# Mutating a minibinder against a Streptomyces STAS domain protein

The starting design is a 93-residue helical minibinder that lays its first two helices against a mostly helical surface of a STAS domain-containing protein from Streptomyces.

Target sequence: MSVEAEVTVTVVDDVRIVRVAGDYDAEGAETLAHALALPAETGTSGTVVDLAKVTFADSSFLHTLLAAQYRHQTSGIPLVLAEVTPVLQRLLELTDVARAFTVAQTVPTATETVHARKSSTRRQ

Starting binder: SERLRRYLEFSEKAADEYEEILREIEDGEISIEDEPTRIFLYAGAAELRLLKDLLRRRAEREGPEEIREEVREFYDRAEEIIEEIEELLEENQ

Here is the predicted structure of the unmutated complex.
């Protein structure tokens, strides 16, 4: 169960990179929510969620991403989704929630996007 | 079964989050006009609608009486949250 789901957190250039791997359901949703929690102790410029290993979207998984986006927005901290699969991208668009998220093709591009958003909201 | 209880626990935590957001809107701490908030609540009502029906059906078929009562209470709670969200979104359309 918990061995099948894995969430890895690393920090690059003061950005928290949260990589999601494995199969997620209601049992794994709390682990992911914890990894996305604010305030972050490190990587405070923003959060990138690396979705490359996500091939199945459970409602609990989508809820966790939506809740994290909401909390980031209210805290003024960017959150960017990276490596969104075609299936997940289509689901986000069909549910009309894609507009809530900023999406980048790769993790490096997502990190650049976090820094660009940080510069436009807070300078000097 | 244990899976049913875990989905109930997830669903109750999700409901807690939506209720907190609704209170913050009532208190004027956040605005319903904020797009991420609107989308989060819109998705939340849809999610709760599916969860309450799913949990009720599974509890009636397979659940002990204690879990059936908890699911019934969750069902009623979810209905109230859904109604409040839908009214709020319609008023600010």
């Amino acid at each position: 169960m918990s061995v099948e789901a894995e969430v890895t957190v690393t920090v690059v250039d003061d950005v928290r990179i949260v990589r999601v791997a494995g199969d997620y359901d209601a049992e794994g949703a709390e682990t992911l929510a914890h990894a996305l929690a604010l305030p972050a102790e490190t990587g405070t410029s923003g959060t990138v969620v690396d979705l490359a290993k996500v091939t199945f979207a459970d409602s609990s998984f989508l809820h966790t991403l939506l809740a994290a986006q909401y909390r980031h927005q209210t805290s003024g901290i960017p959150l960017v989704l990276a490596e969104v699969t075609p299936v997940l991208q289509r689901l986000l668009e069909l549910t009309d929630v894609a507009r809530a998220f900023t999406v980048a093709q790769t993790v490096p591009t997502a990190t650049e996007t976090v820094h660009a958003r940080k510069s436009s909201t807070r300078r000097q | 079964s244990e899976r049913l209880r875990r989905y109930l626990e997830f669903s109750e935590k999700a409901a807690d989050e939506y209720e907190e957001i609704l209170r913050e809107i009532e208190d004027g701490e956040i605005s319903i006009e904020d797009e991420p908030t609107r989308i989060f609540l819109y998705a939340g009502a849809a999610e709760l609608r599916l969860l309450k029906d799913l949990l009720r059906r599974r509890a009636e078929r397979e659940g002990p009486e204690e879990i059936r009562e908890e699911v019934r209470e969750f069902y009623d709670r979810a209905e109230e949250i859904i109604e409040e969200i839908e009214e709020l979104l319609e008023e600010n359309q």

On binder helix 1, Phe10, Ala14, Glu17 and Tyr18 gather around target His63. On helix 2, Glu47 also reaches that histidine, while Phe40 and Ala43 cover a largely nonpolar patch around target Leu66. The starting design is the first parent sequence, and every mutation is in the binder.

All structures and changes in binding described here come from computation, and none has been checked by experiment.

## Trial 1: Arg6Glu/Thr37Ser

Arg6 rests against target Glu27, and Thr37 grazes target Tyr70. Predicted binding is essentially unchanged, so the parent stays. Glu6 has no lasting contact, while Ser37 hydrogen-bonds to target Tyr70. Either the loss and gain cancel, or neither matters much.

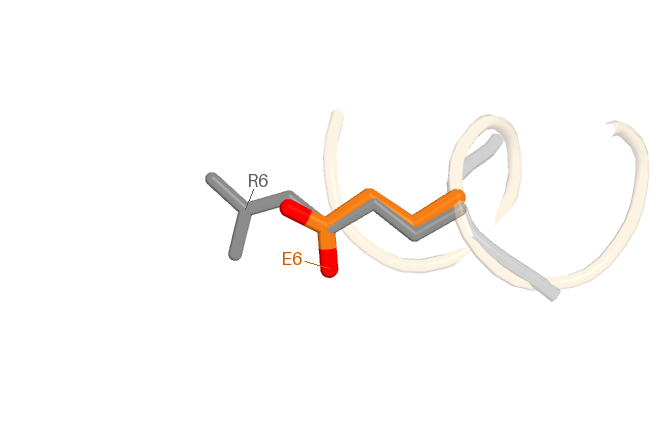
Arg6Glu, with the old binder laid onto the new pose and no target residue near enough to draw; close-ups show old side chains in gray, new ones in orange and target residues in blue. Throughout, dashed lines are the polar contacts of just the one model drawn; the text counts only contacts that most of the models share.

## Trial 2: Ala43Gly

The methyl group of Ala43 sits against target Leu66 and Val97. Removing it is predicted to boost binding, and this variant becomes the parent sequence. Gly43 only brushes those residues, but binder Ala46 now meets target Thr95. Having no side chain here probably lets helix 2 settle more closely.

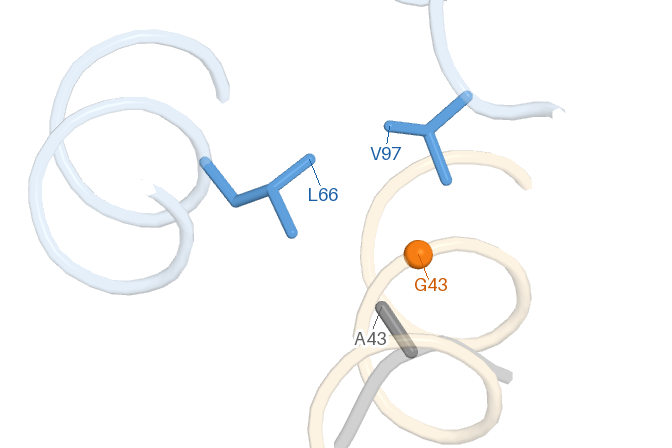
Ala43Gly beside target Leu66 and Val97.

## Trial 3: Tyr7Gln/Phe40Val

Tyr7 touches target Ala26 and hydrogen-bonds to target Asp58, while Phe40 spans target Leu66, Ala67 and Tyr70. Predicted binding is much weaker, and the pair is discarded. No reliable complex emerges. Losing an aromatic ring from each helix may remove too much packing surface.

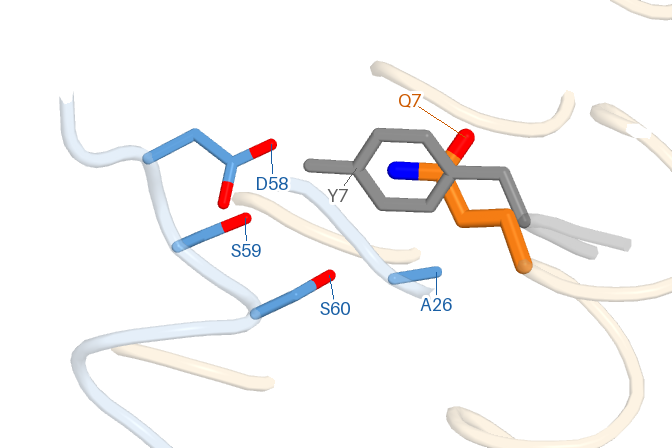
Tyr7Gln with target Ala26, Asp58, Ser59 and Ser60.

## Trial 4: Tyr7Val/Tyr18Ser

Tyr7, the partner of target Ala26 and Asp58, now changes along with Tyr18, which packs against and hydrogen-bonds to target His63. The combination is predicted to diminish binding sharply and is dropped. The binder's placement becomes uncertain. Valine lacks a hydroxyl, and serine is probably too short to reach the histidine.

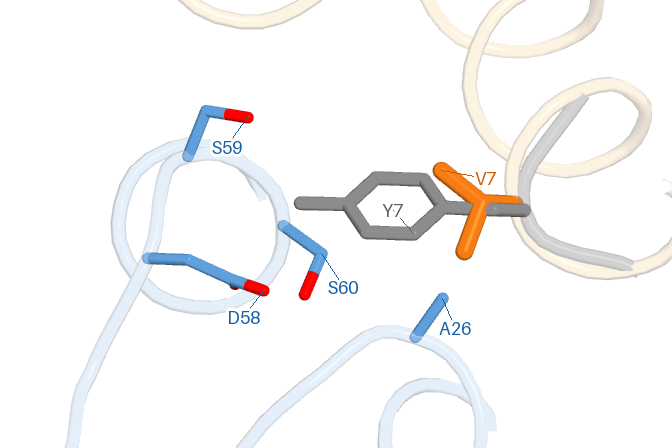
Tyr7Val laid onto the parent's pose, near target Ala26, Asp58, Ser59 and Ser60.

## Trial 5: Phe40Val/Leu50Thr

Phe40 covers target Leu66, Ala67 and Tyr70, and Leu50 leans on target Thr95. The parent is kept, because predicted binding is far weaker. With no dependable pose, the cause can only be guessed: both replacements are smaller and β-branched, offering less nonpolar surface and suiting a helix less well.

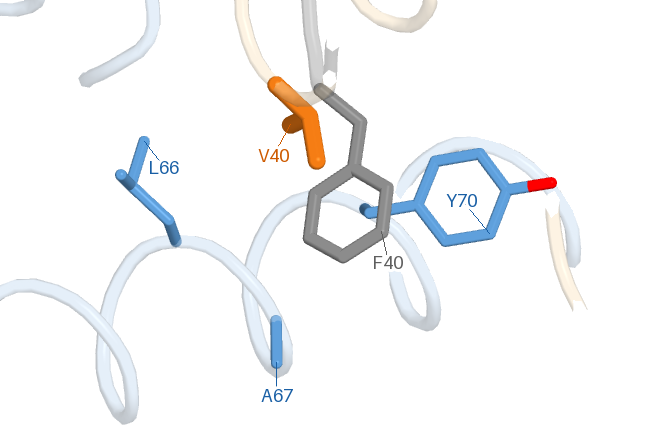
Phe40Val facing target Leu66, Ala67 and Tyr70.

## Trial 6: Glu17Asp/Pro36Leu

Glu17 hydrogen-bonds to target His63 and forms a salt bridge with target Arg71. Pro36 lies against target Tyr70 and Gln73. These mutations are predicted to diminish binding greatly and are not retained. The model finds no convincing arrangement. Aspartate may fall short of glutamate's partners, or leucine may crowd the space proline fits.

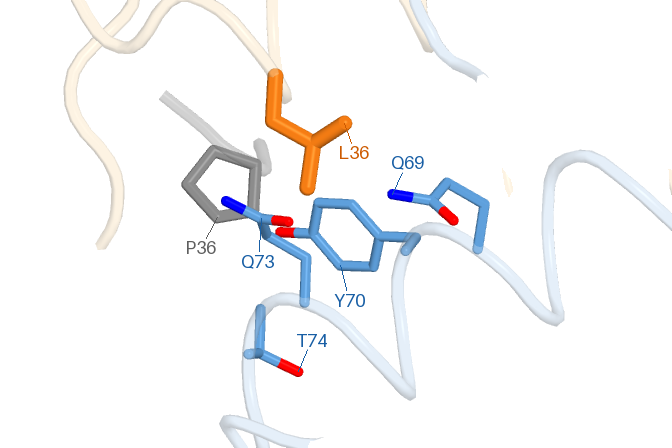
Pro36Leu among target Gln69, Tyr70, Gln73 and Thr74.

## Trial 7: Arg6Tyr/Phe10His/Glu47Lys

Arg6 touches target Glu27, Phe10 packs against target Ala29, Ser60 and His63, and Glu47 hydrogen-bonds to that histidine. Predicted binding is again much weaker, leaving the parent in place. The pose is too uncertain to interpret, though a more polar ring and a reversed charge beside target His63 are both plausible causes.

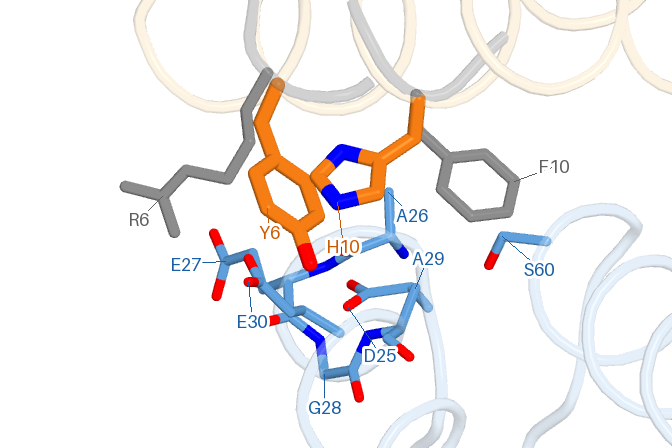
Phe10His and Arg6Tyr laid onto the parent's pose, near target Asp25 through Glu30 and Ser60.

## Trial 8: Tyr7Asn/Glu47Asp

Tyr7 engages target Ala26 and Asp58, and Glu47 engages target His63. Shortening both leaves predicted binding about level, and the parent stands. Asp47 keeps the histidine hydrogen bond, Asn7 only skims target Ala26, and binder Leu50 picks up target Ser59. Tyr7 therefore looks dispensable here, hinting that its companion mutations mattered in trials 3 and 4.

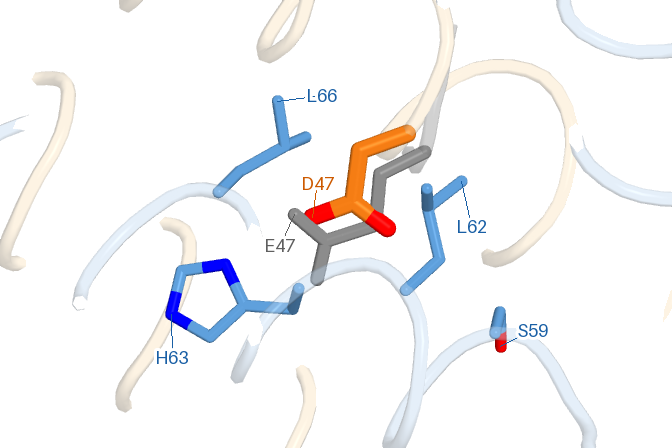
Glu47Asp with target Ser59, Leu62, His63 and Leu66.

## Trial 9: Ala46Gly/Arg57Glu

Ala46 packs against target Thr95, whereas Arg57 has no persistent target contact. Predicted binding is stronger, and both mutations enter the parent sequence. Gly46 only just reaches the threonine, and Glu57 still has no partner. A flatter helix face or a change in overall charge could be responsible, but the contacts do not explain the gain.

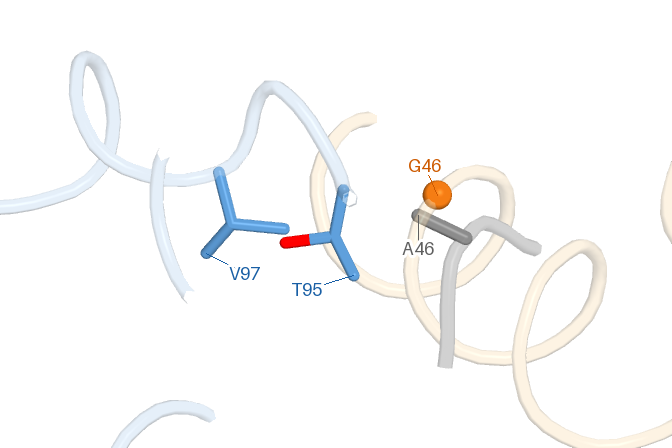
Ala46Gly opposite target Thr95 and Val97.

## Trial 10: Ile39Asn/Tyr42Asn/Glu47Ile

Ile39 rests on target Ala100, Tyr42 hydrogen-bonds to target Asp96 and Arg99, and Glu47 hydrogen-bonds to target His63. Together the mutations are predicted to boost binding, and all are carried forward.

Asn39 still touches target Ala100, and Asn42 keeps a hydrogen bond to target Asp96. Ile47 gives up polar bonding to pack against target Leu62, His63 and Val97. A hydrocarbon side chain plausibly suits these surroundings better than a carboxylate, which is costly to strip of water, although no mutation's share is isolated.

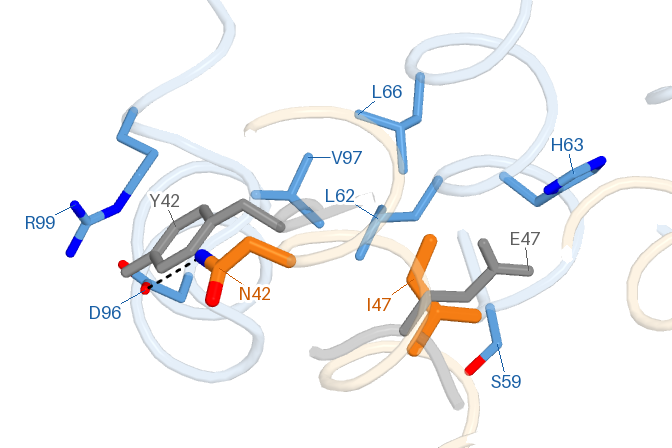
Glu47Ile and Tyr42Asn with target Leu62, His63, Leu66, Asp96, Val97 and Arg99.

## Trial 11: Phe10Ser/Thr37Ile/Leu50Ile

Phe10 contacts target Ala26, Ser60 and His63, Thr37 grazes target Tyr70, and Leu50 covers target Leu94 and Thr95. Predicted binding is weaker, so the set is rejected. Ile37 packs against the tyrosine, but Ser10 retains only target Ala26 and Ile50 only target Thr95. Helix 1 also loses polar links to target Asp25 and Asp58. The gap left by the phenyl ring is a likely contributor.

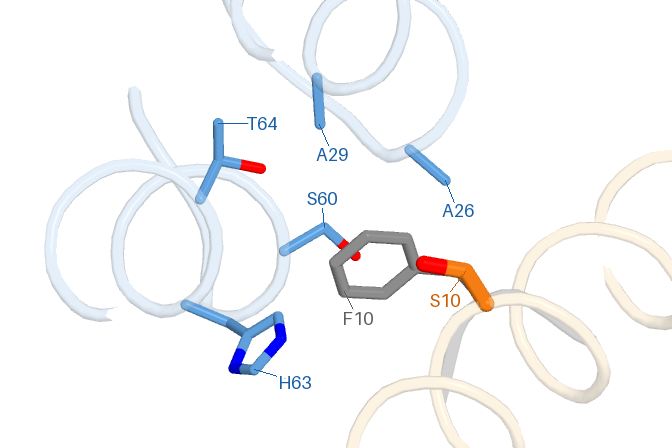
Phe10Ser near target Ala26, Ala29, Ser60, His63 and Thr64.

## Trial 12: Arg3Glu/Leu50Tyr

Arg3 forms a salt bridge with target Asp25, and Leu50 lies on target Leu94 and Thr95. This pair is predicted to diminish binding and is set aside. Glu3 brings a like charge near the aspartate. Tyr50 extends to target Ser59 and Leu91, but binder Asn39 and Asn42 lose their partners. Repulsion, or a bulky ring levering helix 2 away, could account for the result.

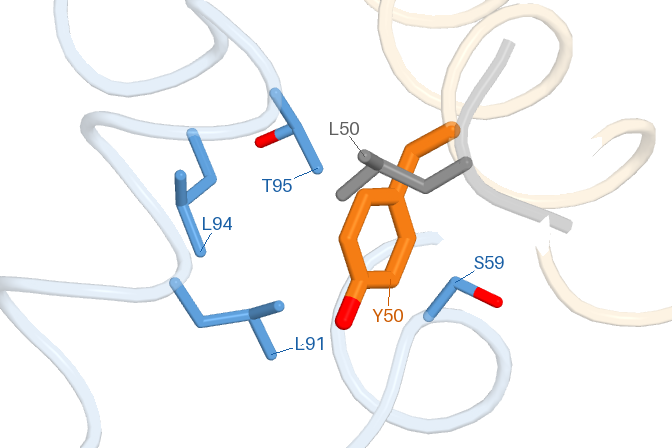
Leu50Tyr among target Ser59, Leu91, Leu94 and Thr95.

## Trial 13: Ile21Val/Asn42Ser/Arg56Ala

Ile21 touches target Tyr70, Asn42 hydrogen-bonds to target Asp96, and Arg56 makes no regular contact. Predicted binding hardly moves, and none of the three is adopted. Val21 and Ser42 preserve their predecessors' interactions, which may explain the tolerance. Elsewhere, binder Ile47 gains target Leu66 and binder Arg3 loses its salt bridge.

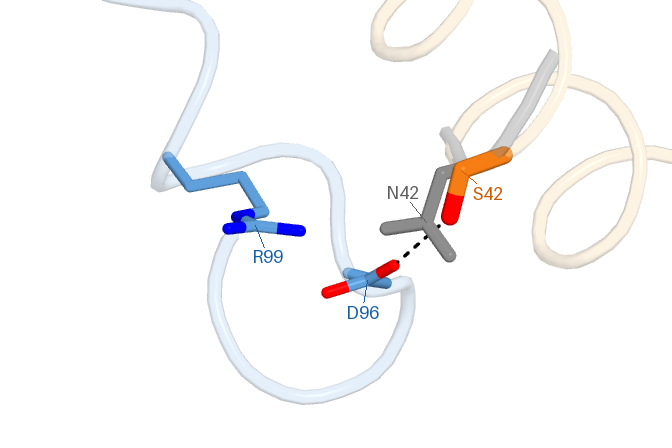
Asn42Ser beside target Asp96 and Arg99.

## Trial 14: Asn39Thr/Gly43Ala

Asn39 sits on target Ala100, and Gly43 lightly touches target Leu66, Thr95 and Val97. Predicted binding is far weaker, and the parent is retained. Thr39 keeps the same partner, while Ala43 presses against target Leu66 and Val97. Consistent with trial 2, the methyl group may hold the helix off the surface, though threonine could share the blame.

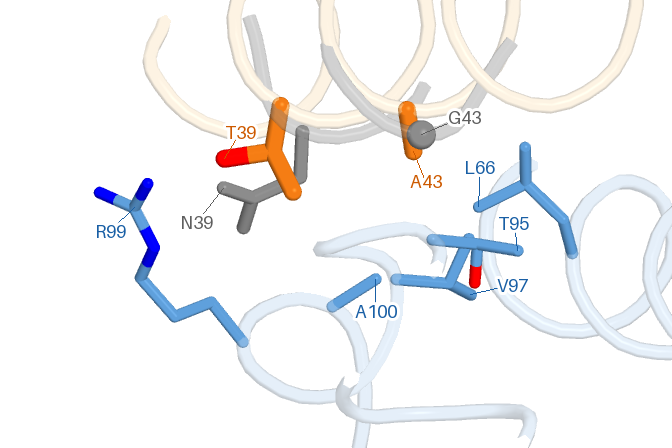
Gly43Ala and Asn39Thr with target Leu66, Thr95, Val97, Arg99 and Ala100.

## Trial 15: Asn42Ser/Leu51Ala

Asn42 hydrogen-bonds to target Asp96, and Leu51 just reaches target Ser59. The pair is predicted to boost binding and defines the new parent sequence.

Ser42 and Ala51 keep those contacts. Binder Asn39 gains target Arg99, Ile47 gains target Leu66, and Tyr7 shifts its hydrogen bond from target Asp58 to Ser59. Smaller side chains may let the binder reseat. Asn42Ser brought no net gain in trial 13, which points toward Leu51Ala or the combination without settling the matter.

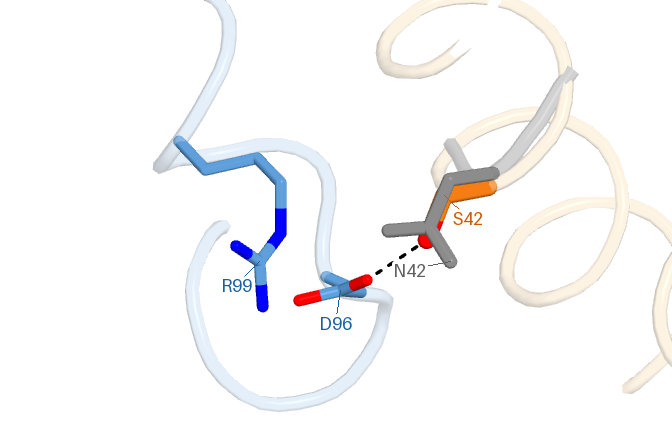
Asn42Ser near target Asp96 and Arg99.

## Trial 16: Phe40Val/Ser42Glu

Phe40 spans target Leu66, Ala67 and Tyr70, and Ser42 hydrogen-bonds to target Asp96. With both replaced, predicted binding is weaker, so the parent is unchanged. Val40 misses target Ala67. Glu42 trades the hydrogen bond for a salt bridge with target Arg99, which binder Asn39 no longer touches. Every variant containing Phe40Val fares worse than its parent, suggesting that the ring matters, though it is never changed alone.

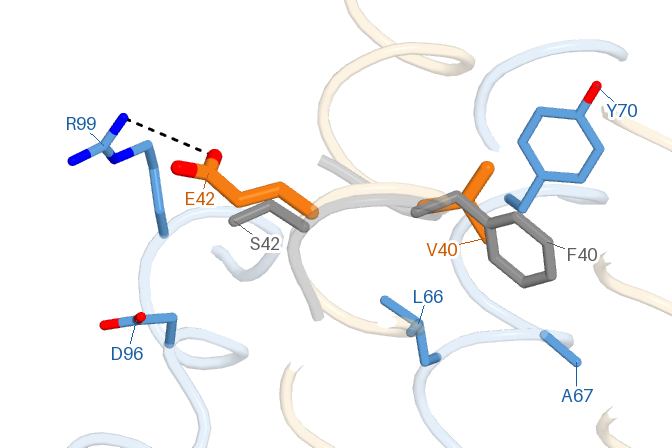
Phe40Val and Ser42Glu with target Leu66, Ala67, Tyr70, Asp96 and Arg99.

## Trial 17: Gly43Leu

Gly43 skims target Leu66, Thr95, Asp96 and Val97. Leucine here is predicted to diminish binding and is not kept. Leu43 packs against target Leu66, Asp96, Val97 and Arg99, but binder Asn39 loses target Arg99 and Ala100. Like alanine, leucine probably acts as a spacer, making local contacts at the expense of the overall fit.

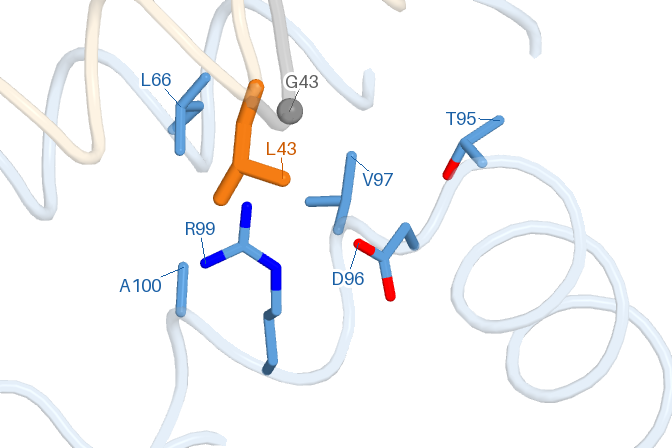
Gly43Leu among target Leu66, Thr95, Asp96, Val97, Arg99 and Ala100.

## The final design and what the target favors

The best design comes from trial 15, and its predicted binding is much stronger than that of the start. It carries Ile39Asn/Tyr42Ser/Ala43Gly/Ala46Gly/Glu47Ile/Leu51Ala/Arg57Glu.

Final binder: SERLRRYLEFSEKAADEYEEILREIEDGEISIEDEPTRNFLSGGAGILRLAKDLLRERAEREGPEEIREEVREFYDRAEEIIEEIEELLEENQ

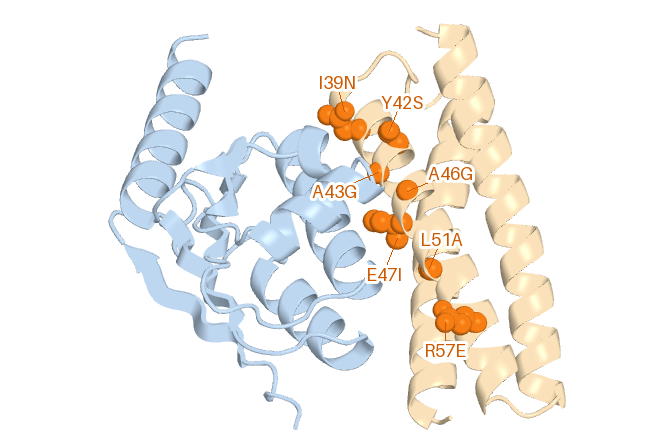
The final complex, with the target in pale blue, the binder in pale orange and side chains that differ from the start as orange spheres.

The predictions favor a binder that surrounds target His63, with aromatic Phe10 packing against it and Glu17 and Tyr18 supplying hydrogen bonds. They also favor nonpolar cover for the neighboring surface: Phe40 across target Leu66, Ala67 and Tyr70, and Ile47 against target Leu62, Leu66 and Val97. Binder Ile21 and Pro36 complete the packing around target Tyr70. These preferences are inferred from grouped mutations and modelled contacts.

Opposite target Thr95 to Val97, the predictions favor a low profile: glycine at binder position 43, the only preference tested in isolation, probably glycine at 46, and a small hydrogen-bond donor at 42 for target Asp96. They argue against filling position 43, shrinking the rings at 10, 18 and 40, or placing an acid near target Asp25. On this surface, the modelled fit of the whole helix appears to count for more than any one added contact.